# Tuning an antibody Fv against a Vibrio helix-turn-helix protein

The starting design is an antibody Fv that sits on a helix-turn-helix domain protein from Vibrio, using loops from both chains.

Target: MITIGERIKAARKAANLTVCDMLIPMGVSRSTYTAIERGKSDIKVTQLLKIADITNASFTYLATGEGYSSSQVSMINTLINNTMCGLSQIHTEVNKA

Starting design: VH: EVQLVESGGGLVQPGGSLRLSCAASGFTISDYSTHWVRQAPGKGLEWVASIRPFSGFISYADSVKGRFTISADTSKNTAYLQMNSLRAEDTAVYYCARAVRVPIGGITVLVMDYWGQGTLVTVSS VL: DIQMTQSPSSLSASVGDRVTITCRASQSSSNNYVAWYQQKPGKAPKLLIYSNTNLASGVPSRFSGSRSGTDFTLTISSLQPEDFATYYCQQTFSSRPHTFGQGTKVELK

A model of the two together, with the target as the first chain:
Amino acid sequence: MITIGERIKAARKAANLTVCDMLIPMGVSRSTYTAIERGKSDIKVTQLLKIADITNASFTYLATGEGYSSSQVSMINTLINNTMCGLSQIHTEVNKA
Amino acid sequence: EVQLVESGGGLVQPGGSLRLSCAASGFTISDYSTHWVRQAPGKGLEWVASIRPFSGFISYADSVKGRFTISADTSKNTAYLQMNSLRAEDTAVYYCARAVRVPIGGITVLVMDYWGQGTLVTVSS
Amino acid sequence: DIQMTQSPSSLSASVGDRVTITCRASQSSSNNYVAWYQQKPGKAPKLLIYSNTNLASGVPSRFSGSRSGTDFTLTISSLQPEDFATYYCQQTFSSRPHTFGQGTKVELK
Repeated sequence: MITIGERIKAARKAANLTVCDMLIPMGVSRSTYTAIERGKSDIKVTQLLKIADITNASFTYLATGEGYSSSQVSMINTLINNTMCGLSQIHTEVNKA
Repeated sequence: EVQLVESGGGLVQPGGSLRLSCAASGFTISDYSTHWVRQAPGKGLEWVASIRPFSGFISYADSVKGRFTISADTSKNTAYLQMNSLRAEDTAVYYCARAVRVPIGGITVLVMDYWGQGTLVTVSS
Repeated sequence: DIQMTQSPSSLSASVGDRVTITCRASQSSSNNYVAWYQQKPGKAPKLLIYSNTNLASGVPSRFSGSRSGTDFTLTISSLQPEDFATYYCQQTFSSRPHTFGQGTKVELK
């Protein structure tokens, strides 16, 4: 099972951010932040909103694990993009006639 | 109507300082991130700095760290770029842009959907 | 940091041609999302494509975007006279840096 702390850590790394980058915006010590990522400290809703804002992660996904992970979203978007390209080409060819 | 208007550009000597302003209308800057992007004459776009007023997260390009400071005054709906220790290579048109958050499943993507007209900064002796 | 390498640096094409411009990210990441911008001389950039494939409001359907691995592509299916401009890709996910490609100048023959 992926915990909220593990989702937070994954979101931070996906955003190319260090733990140090999180400290000032969140107003916490390094040890406090690390405890949040390890699941050893409760997280306040306001803290989770800040993490979502900083990392570009969905608040709902961070909070609940519902929805797709960042890697799943990338894979799905690649598939959608390939399909949309094909449909756009078909639409263009049909409108030539 | 969403608009961004830059001001404060001009001619300055190397080592000098300028403060650019980005006045926003048609939206509240605290709901979006604000970015500064510059373009040297005949060159491509270079991202300079961003501020996220909600979280307070600020980031800078390595080329300007320690010399430039981005800030926002939400009561004036205006973002600023304080540029110190200016160098010839800082000569560029400076744009401000709003970035909107677009949700995609478990993440959001930042998209610069509106840009100002730009303000020219010239650093020469 | 993710660098975006854009190619070609310039191209010449005729009205009606299919034009393809590529950006390559320096790293593979599940969160590589690219925006594409059009810039005409003396004007600010204009958003064309966001999130790799989504057209911005008011952008003609002849523009499309795609991704394959670390390669991101902008396609103009039938070039129009108003499409000659410089095009930039941008990495739009990372909280820093928000790197632009070097640009591709599309010149109308």

Numbering runs sequentially along each chain, and residues without a VH or VL label are the target's. All structures, and every gain, loss or tie in binding, are computational estimates rather than measurements.

CDR-H2 lies against the helix carrying D53 and I54, while CDR-H3 follows the loop from N56 to S58 and reaches toward S70. CDR-L3 sits by A14 and L17, and CDR-L1 by S70 and S74.

## VH F54→H + VH S55→G

Once VH F54→H + VH S55→G is made, the binder is predicted to grip more loosely than the starting design. In CDR-H2, VH F54 packs against L49, K50 and D53, and VH S55 hydrogen-bonds to D53. The variant has no reliable pose, perhaps because histidine is more polar and glycine lacks the hydroxyl.

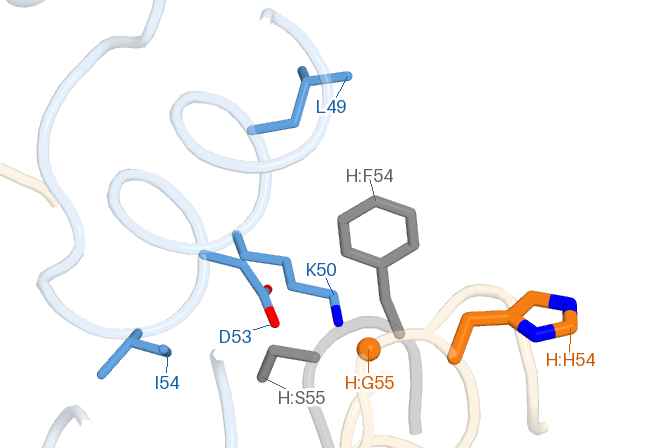
VH F54→H + VH S55→G overlaid on the earlier pose near L49, K50, D53 and I54, with old side chains gray, new ones orange and target residues blue. Each close-up shows one of several predicted models, with close polar atoms joined by dashes; a bond that most other predictions lack is treated as absent in the text.

## VH S55→Y + VL S95→G

As far as predicted binding goes, VH S55→Y + VL S95→G is detrimental. VL S95, in CDR-L3, touches L17 and bonds to the I54 backbone, which glycine has no side chain to do. Tyrosine may also be too bulky beside D53. No dependable pose emerges to check either idea.

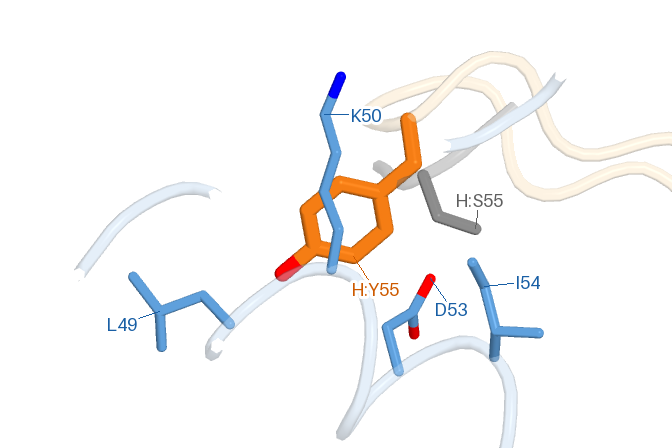
VH S55→Y overlaid on the earlier pose beside D53 and I54.

## VH G106→N + VL N31→Y

Against the running best, VH G106→N + VL N31→Y is predicted to make a better binder. The pose shifts: in CDR-H3, VH N106 keeps glycine's backbone bond to S58 and adds packing on Y61, while the Y68 backbone bond passes to VH G105. In CDR-L1, VL Y31 trades a hydrogen bond with S70 for packing on A14. Either new contact could help, and both substitutions carry forward.

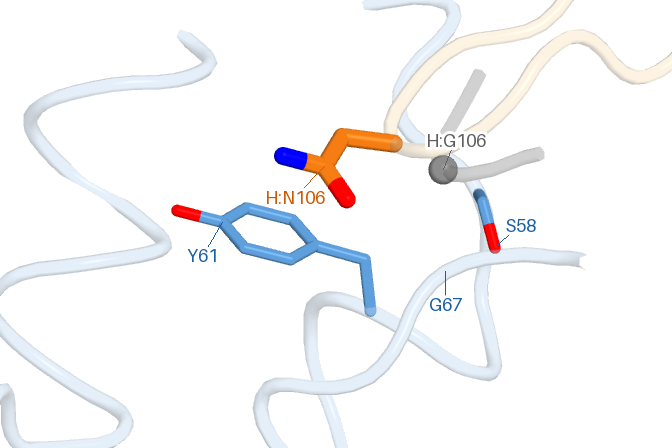
VH G106→N near S58, Y61 and G67, with the old binder overlaid on the new pose.

## VH T108→R + VL P97→I

With VH T108→R + VL P97→I, the modelled grip is tighter than the running best's. VH R108 keeps threonine's backbone pairing with N56 and reaches the backbone of A52, near a helix end where positive charge is often welcome. VL 97 has no steady contact either way, but the pose shifts and VL S95 gains a backbone bond to A15, so credit is uncertain. Both substitutions stay.

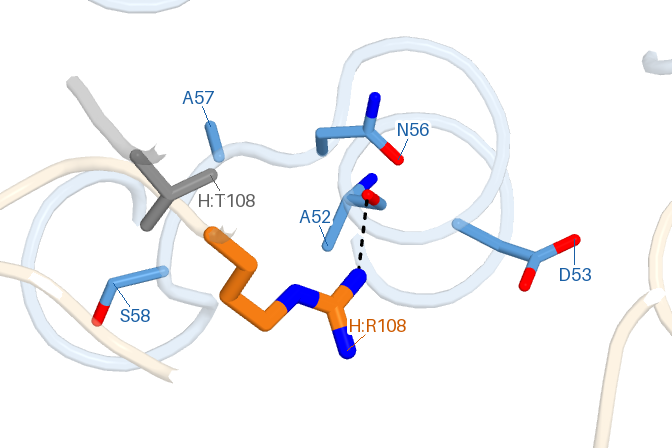
VH T108→R beside A52, D53 and N56.

## VH R108→A + VH Y114→R

For predicted binding, VH R108→A + VH Y114→R is neutral, and the running best stands. VH A108 loses the A52 bond but still pairs with the N56 backbone, and VH R101 picks up A52 in a shifted pose. VH 114 has no lasting contact before or after. The backbone at VH 108 may matter more than its side chain.

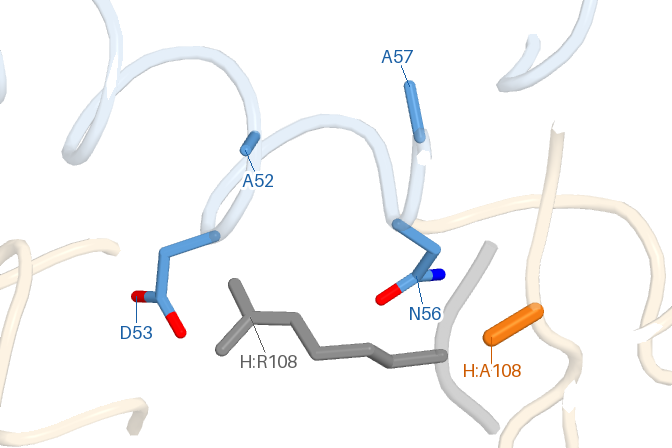
VH R108→A beside A52 and N56.

## VH F57→L + VL S95→R

VH F57→L + VL S95→R is predicted to leave a much poorer binder than the running best, with no trustworthy pose. In CDR-H2, VH F57 covers the nonpolar L17, P25 and I54, which leucine may fill less well. Arginine may not fit where VL S95 bonds to A15, I54 and N56.

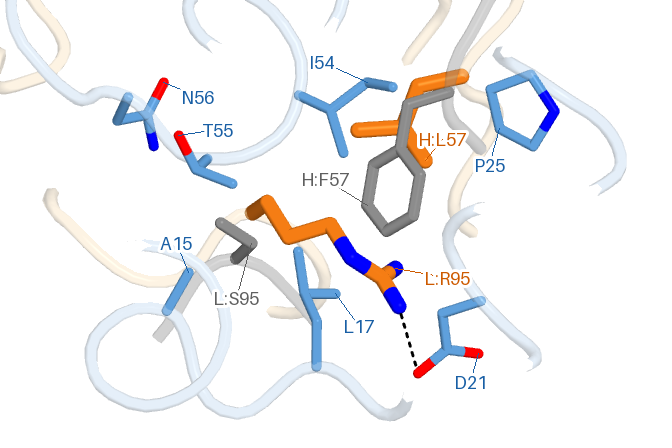
VH F57→L + VL S95→R near L17, P25, I54 and N56.

## VH I104→L + VL S94→D

Once VH I104→L + VL S94→D is made, the binder is expected to grip far more tightly. In CDR-H3, VH L104 extends isoleucine's packing on S70 to V73. In CDR-L3, VL S94 only grazes the target, whereas VL D94 packs and hydrogen-bonds with N16, whose amide suits a carboxylate. Both join the running best.

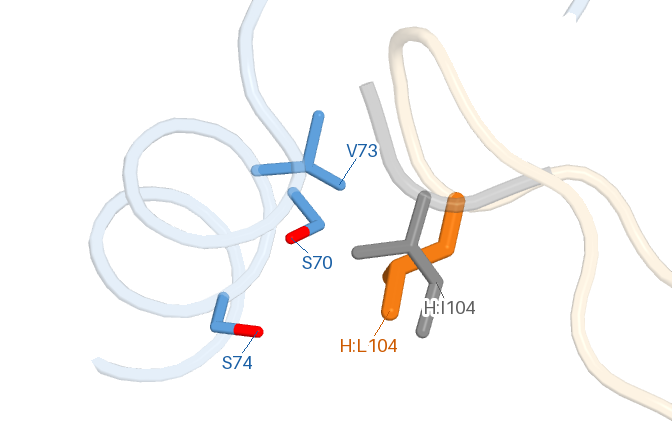
VH I104→L beside S70, V73 and S74.

## VH N106→I + VL S95→H

In binding terms, VH N106→I + VL S95→H is computed to be detrimental. VH I106 keeps the backbone pairing, but its nonpolar side chain cannot make asparagine's bond to the Y68 backbone. VL H95 still bonds to N56 but loses serine's bonds to A15 and I54. Either loss could be responsible.

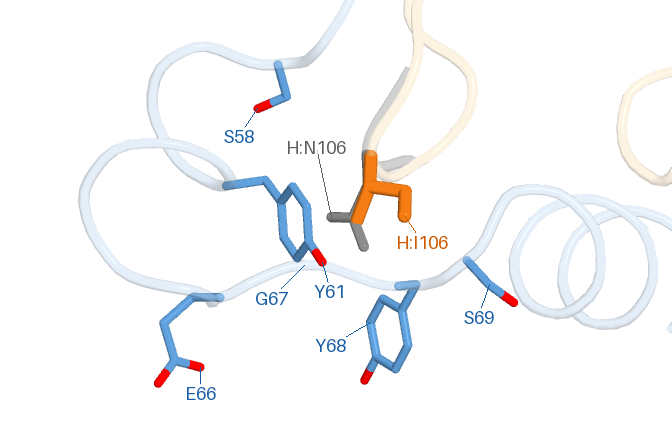
VH N106→I near S58, Y61, G67 and Y68.

## VH L104→N + VL R96→S

Compared with the running best, VH L104→N + VL R96→S gives a far poorer predicted binder. Polar VH N104 only brushes V73, where leucine packs against it and S70. The pose shifts, and VH N106 loses its Y68 bonds. In CDR-L3, arginine and serine at VL 96 both merely skim the target, so contacts say little about that substitution.

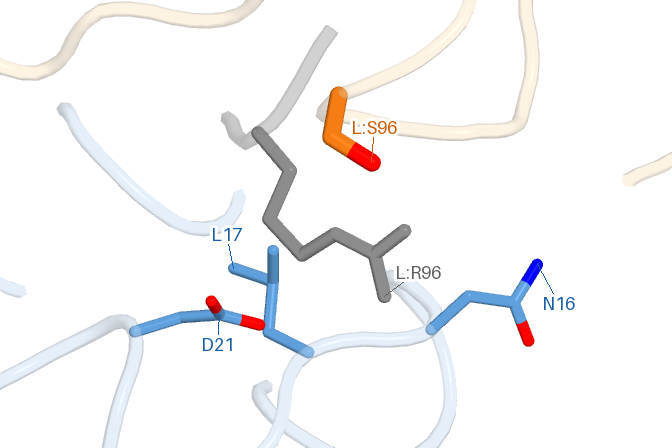
VL R96→S near N16, L17 and D21.

## VL S30→Y + VL F93→W

After VL S30→Y + VL F93→W, the predicted grip is about the same, and neither substitution is kept. In CDR-L1, VL Y30 reaches A14, where serine has no steady contact. In CDR-L3, VL W93 gives up phenylalanine's packing on A14, A15 and N56 and its backbone bond to N56. Gain and loss may cancel.

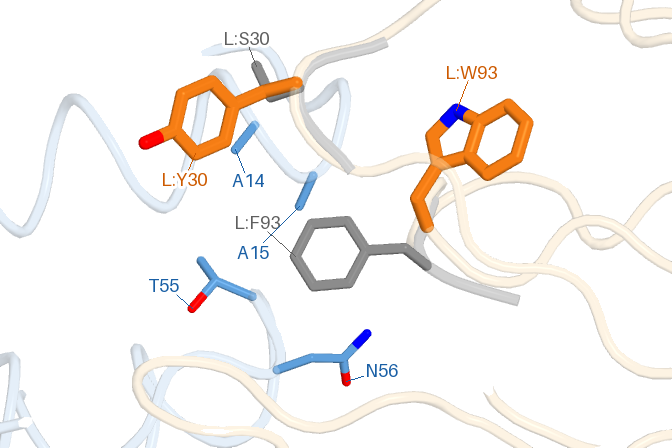
VL S30→Y + VL F93→W near A14, A15 and N56.

## VL S30→N + VL S95→T

As far as modelled binding goes, VL S30→N + VL S95→T is detrimental. VL 30 stays without a steady contact. VL T95 rests on N56 but loses serine's hydrogen bonds, even as VL R96 gains a salt bridge to D21. An extra methyl group seems too much for this site.

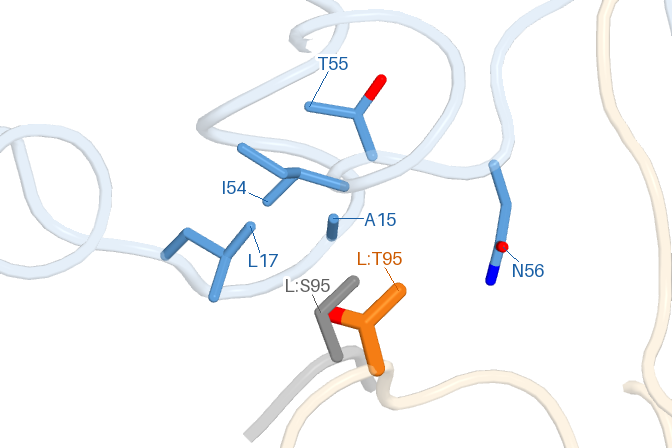
VL S95→T among A15, L17, I54 and N56.

## VH R52→S + VL Y31→I

Against the running best, VH R52→S + VL Y31→I is predicted to make a poorer binder. From CDR-H2, VH R52 bonds to N56 and the backbones of D53 and I54, while the short serine reaches only D53. VL I31 loses tyrosine's packing on A14 and S70. Both positions appear to need reach.

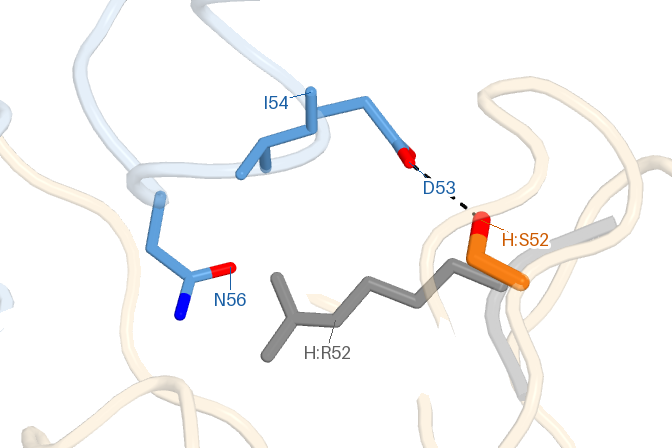
VH R52→S beside D53, I54 and N56.

## VH R52→D + VH I107→N

Once VH R52→D + VH I107→N is made, the computed grip is far looser, and no convincing pose forms. Aspartate replaces a hydrogen-bond donor with negative charge facing D53 and backbone carbonyls, a likely repulsion. In CDR-H3, asparagine also replaces the nonpolar VH I107 that packs on S70.

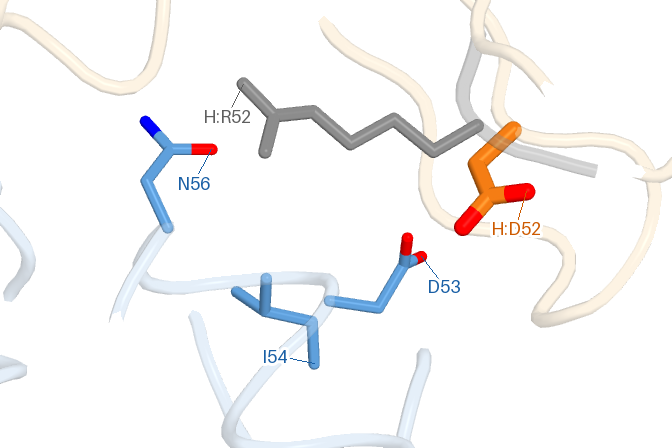
VH R52→D overlaid on the earlier pose near D53, I54 and N56.

## VL Y31→S + VL R96→Y

For predicted binding, VL Y31→S + VL R96→Y is strongly detrimental. VL S31 loses A14 and S70. VL Y96 engages N16 and L17 more closely than arginine does, but VL D94 loses its hold on N16. The new contact may simply displace a useful one.

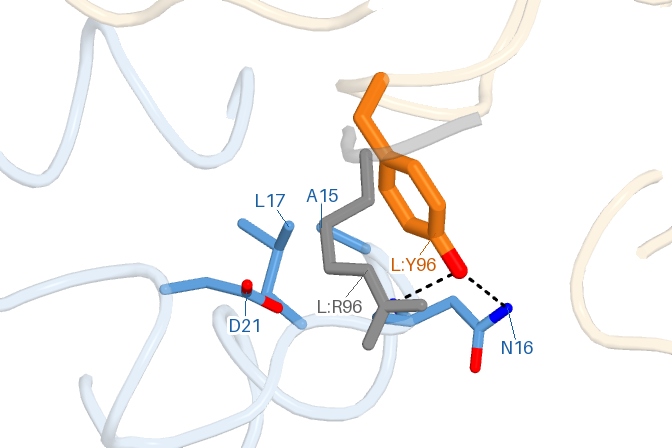
VL R96→Y near N16, L17 and D21.

## VH G105→Y + VL F93→Y

VH G105→Y + VL F93→Y is expected to leave a poorer binder than the running best. Where glycine only grazes the target, VH Y105 packs on Y61 and G67 and pairs with the Y68 backbone. But the pose shifts, VH L104 leaves S70 and V73, and VL Y93 loses phenylalanine's packing and N56 bond. Those losses probably outweigh the gain.

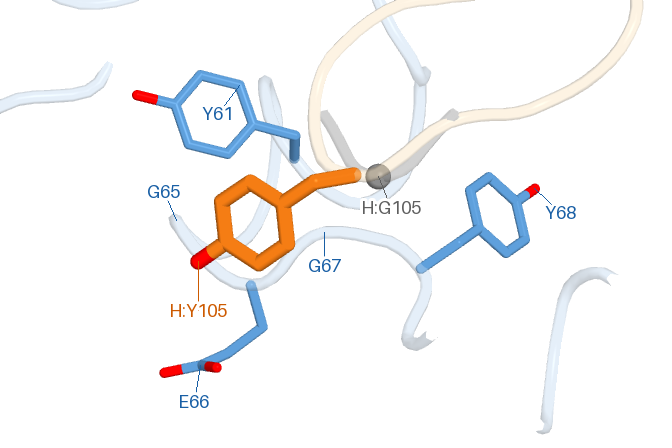
VH G105→Y near Y61, G67 and Y68, with the old binder overlaid on the new pose.

## VH S55→K + VH R108→K

With VH S55→K + VH R108→K, the binder is predicted to grip much more loosely and finds no reliable pose. VH 108, which bonds to A52 and N56, tolerates alanine in an earlier design, so suspicion falls on VH K55. Its charge complements D53, but it may be too long for serine's niche.

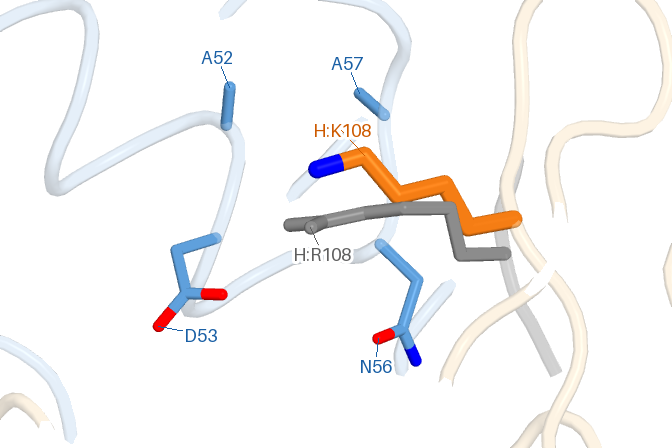
VH R108→K beside A52, D53 and N56.

## VH I107→T + VL D94→V

In the modelled binding, VH I107→T + VL D94→V is detrimental. VH T107 swaps packing on S70 for a bond to the N56 backbone, and VH L104 and VL Y33 lose S70 too. VL V94 still touches N16 but cannot hydrogen-bond with its side chain. Either site could explain the drop.

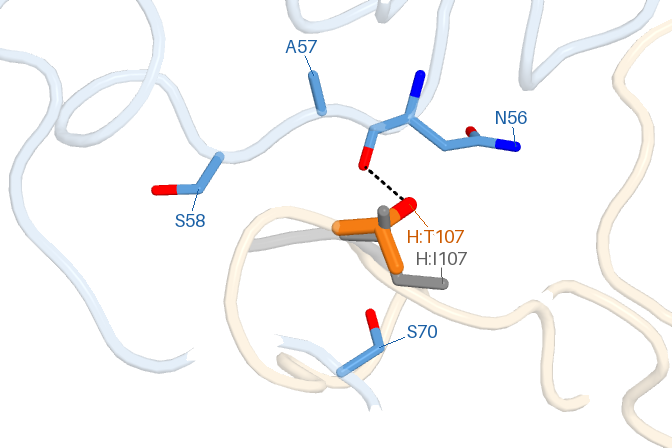
VH I107→T near N56, S58 and S70.

## VH L104→I + VH R108→T

Against the running best, VH L104→I + VH R108→T is predicted to give a poorer binder. Both restore starting residues. VH I104 loses S70 and scarcely meets V73, while VH T108 keeps N56 but loses A52. The pose shifts and VH N106 lets go of Y68. Since alanine is tolerated at VH 108, losing leucine seems the likelier cause.

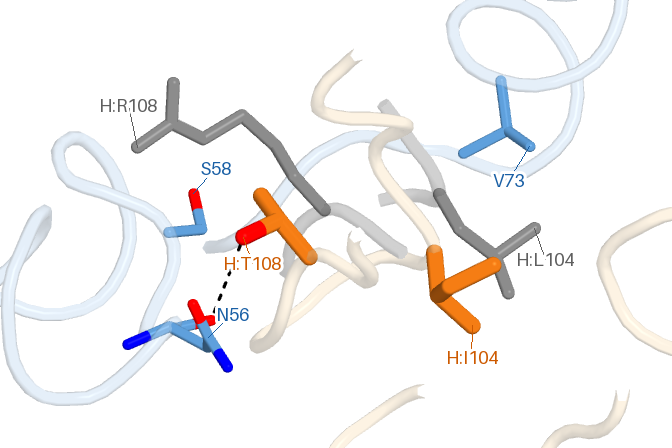
VH L104→I + VH R108→T near N56, S58 and V73, with the old binder overlaid on the new pose.

## The final design

The overall best carries VH I104→L + VH G106→N + VH T108→R and VL N31→Y + VL S94→D + VL P97→I. It is predicted to bind far better than the start, with moderate confidence in the interface.

Final design: VH: EVQLVESGGGLVQPGGSLRLSCAASGFTISDYSTHWVRQAPGKGLEWVASIRPFSGFISYADSVKGRFTISADTSKNTAYLQMNSLRAEDTAVYYCARAVRVPLGNIRVLVMDYWGQGTLVTVSS VL: DIQMTQSPSSLSASVGDRVTITCRASQSSSYNYVAWYQQKPGKAPKLLIYSNTNLASGVPSRFSGSRSGTDFTLTISSLQPEDFATYYCQQTFDSRIHTFGQGTKVELK

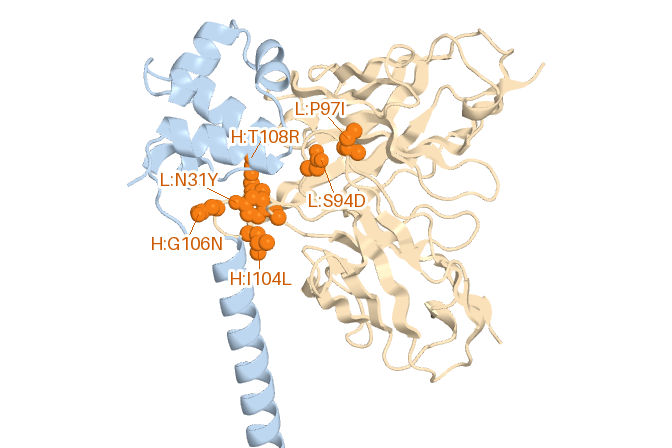
The whole final complex, with the target pale blue, the binder pale orange and substituted side chains as orange spheres.

## What this target wants

Because substitutions come in pairs, preferences at single positions are inferences. Around D53, I54 and N56, the predictions favor long, positive hydrogen-bond donors at VH R52 and VH R101, small serines at VH 55 and VL 95, and phenylalanines at VH 54 and VH 57 for the neighboring nonpolar surfaces.

Along CDR-H3, they favor backbone pairing with N56, S58 and Y68, asparagine at VH 106, and nonpolar VH L104 and VH I107 against the S70 helix. The side chain at VH 108 looks more flexible in what it allows. On the other side, they favor aromatic VL Y31 and VL F93 by A14, and VL D94 facing N16. VL R96 seems worth keeping, though its slight contacts do not explain why.

The predictions discourage negative charge at VH 52, shorter side chains at VL 31, either enlarging or removing those serines, and new contacts that displace VH L104 or VL D94.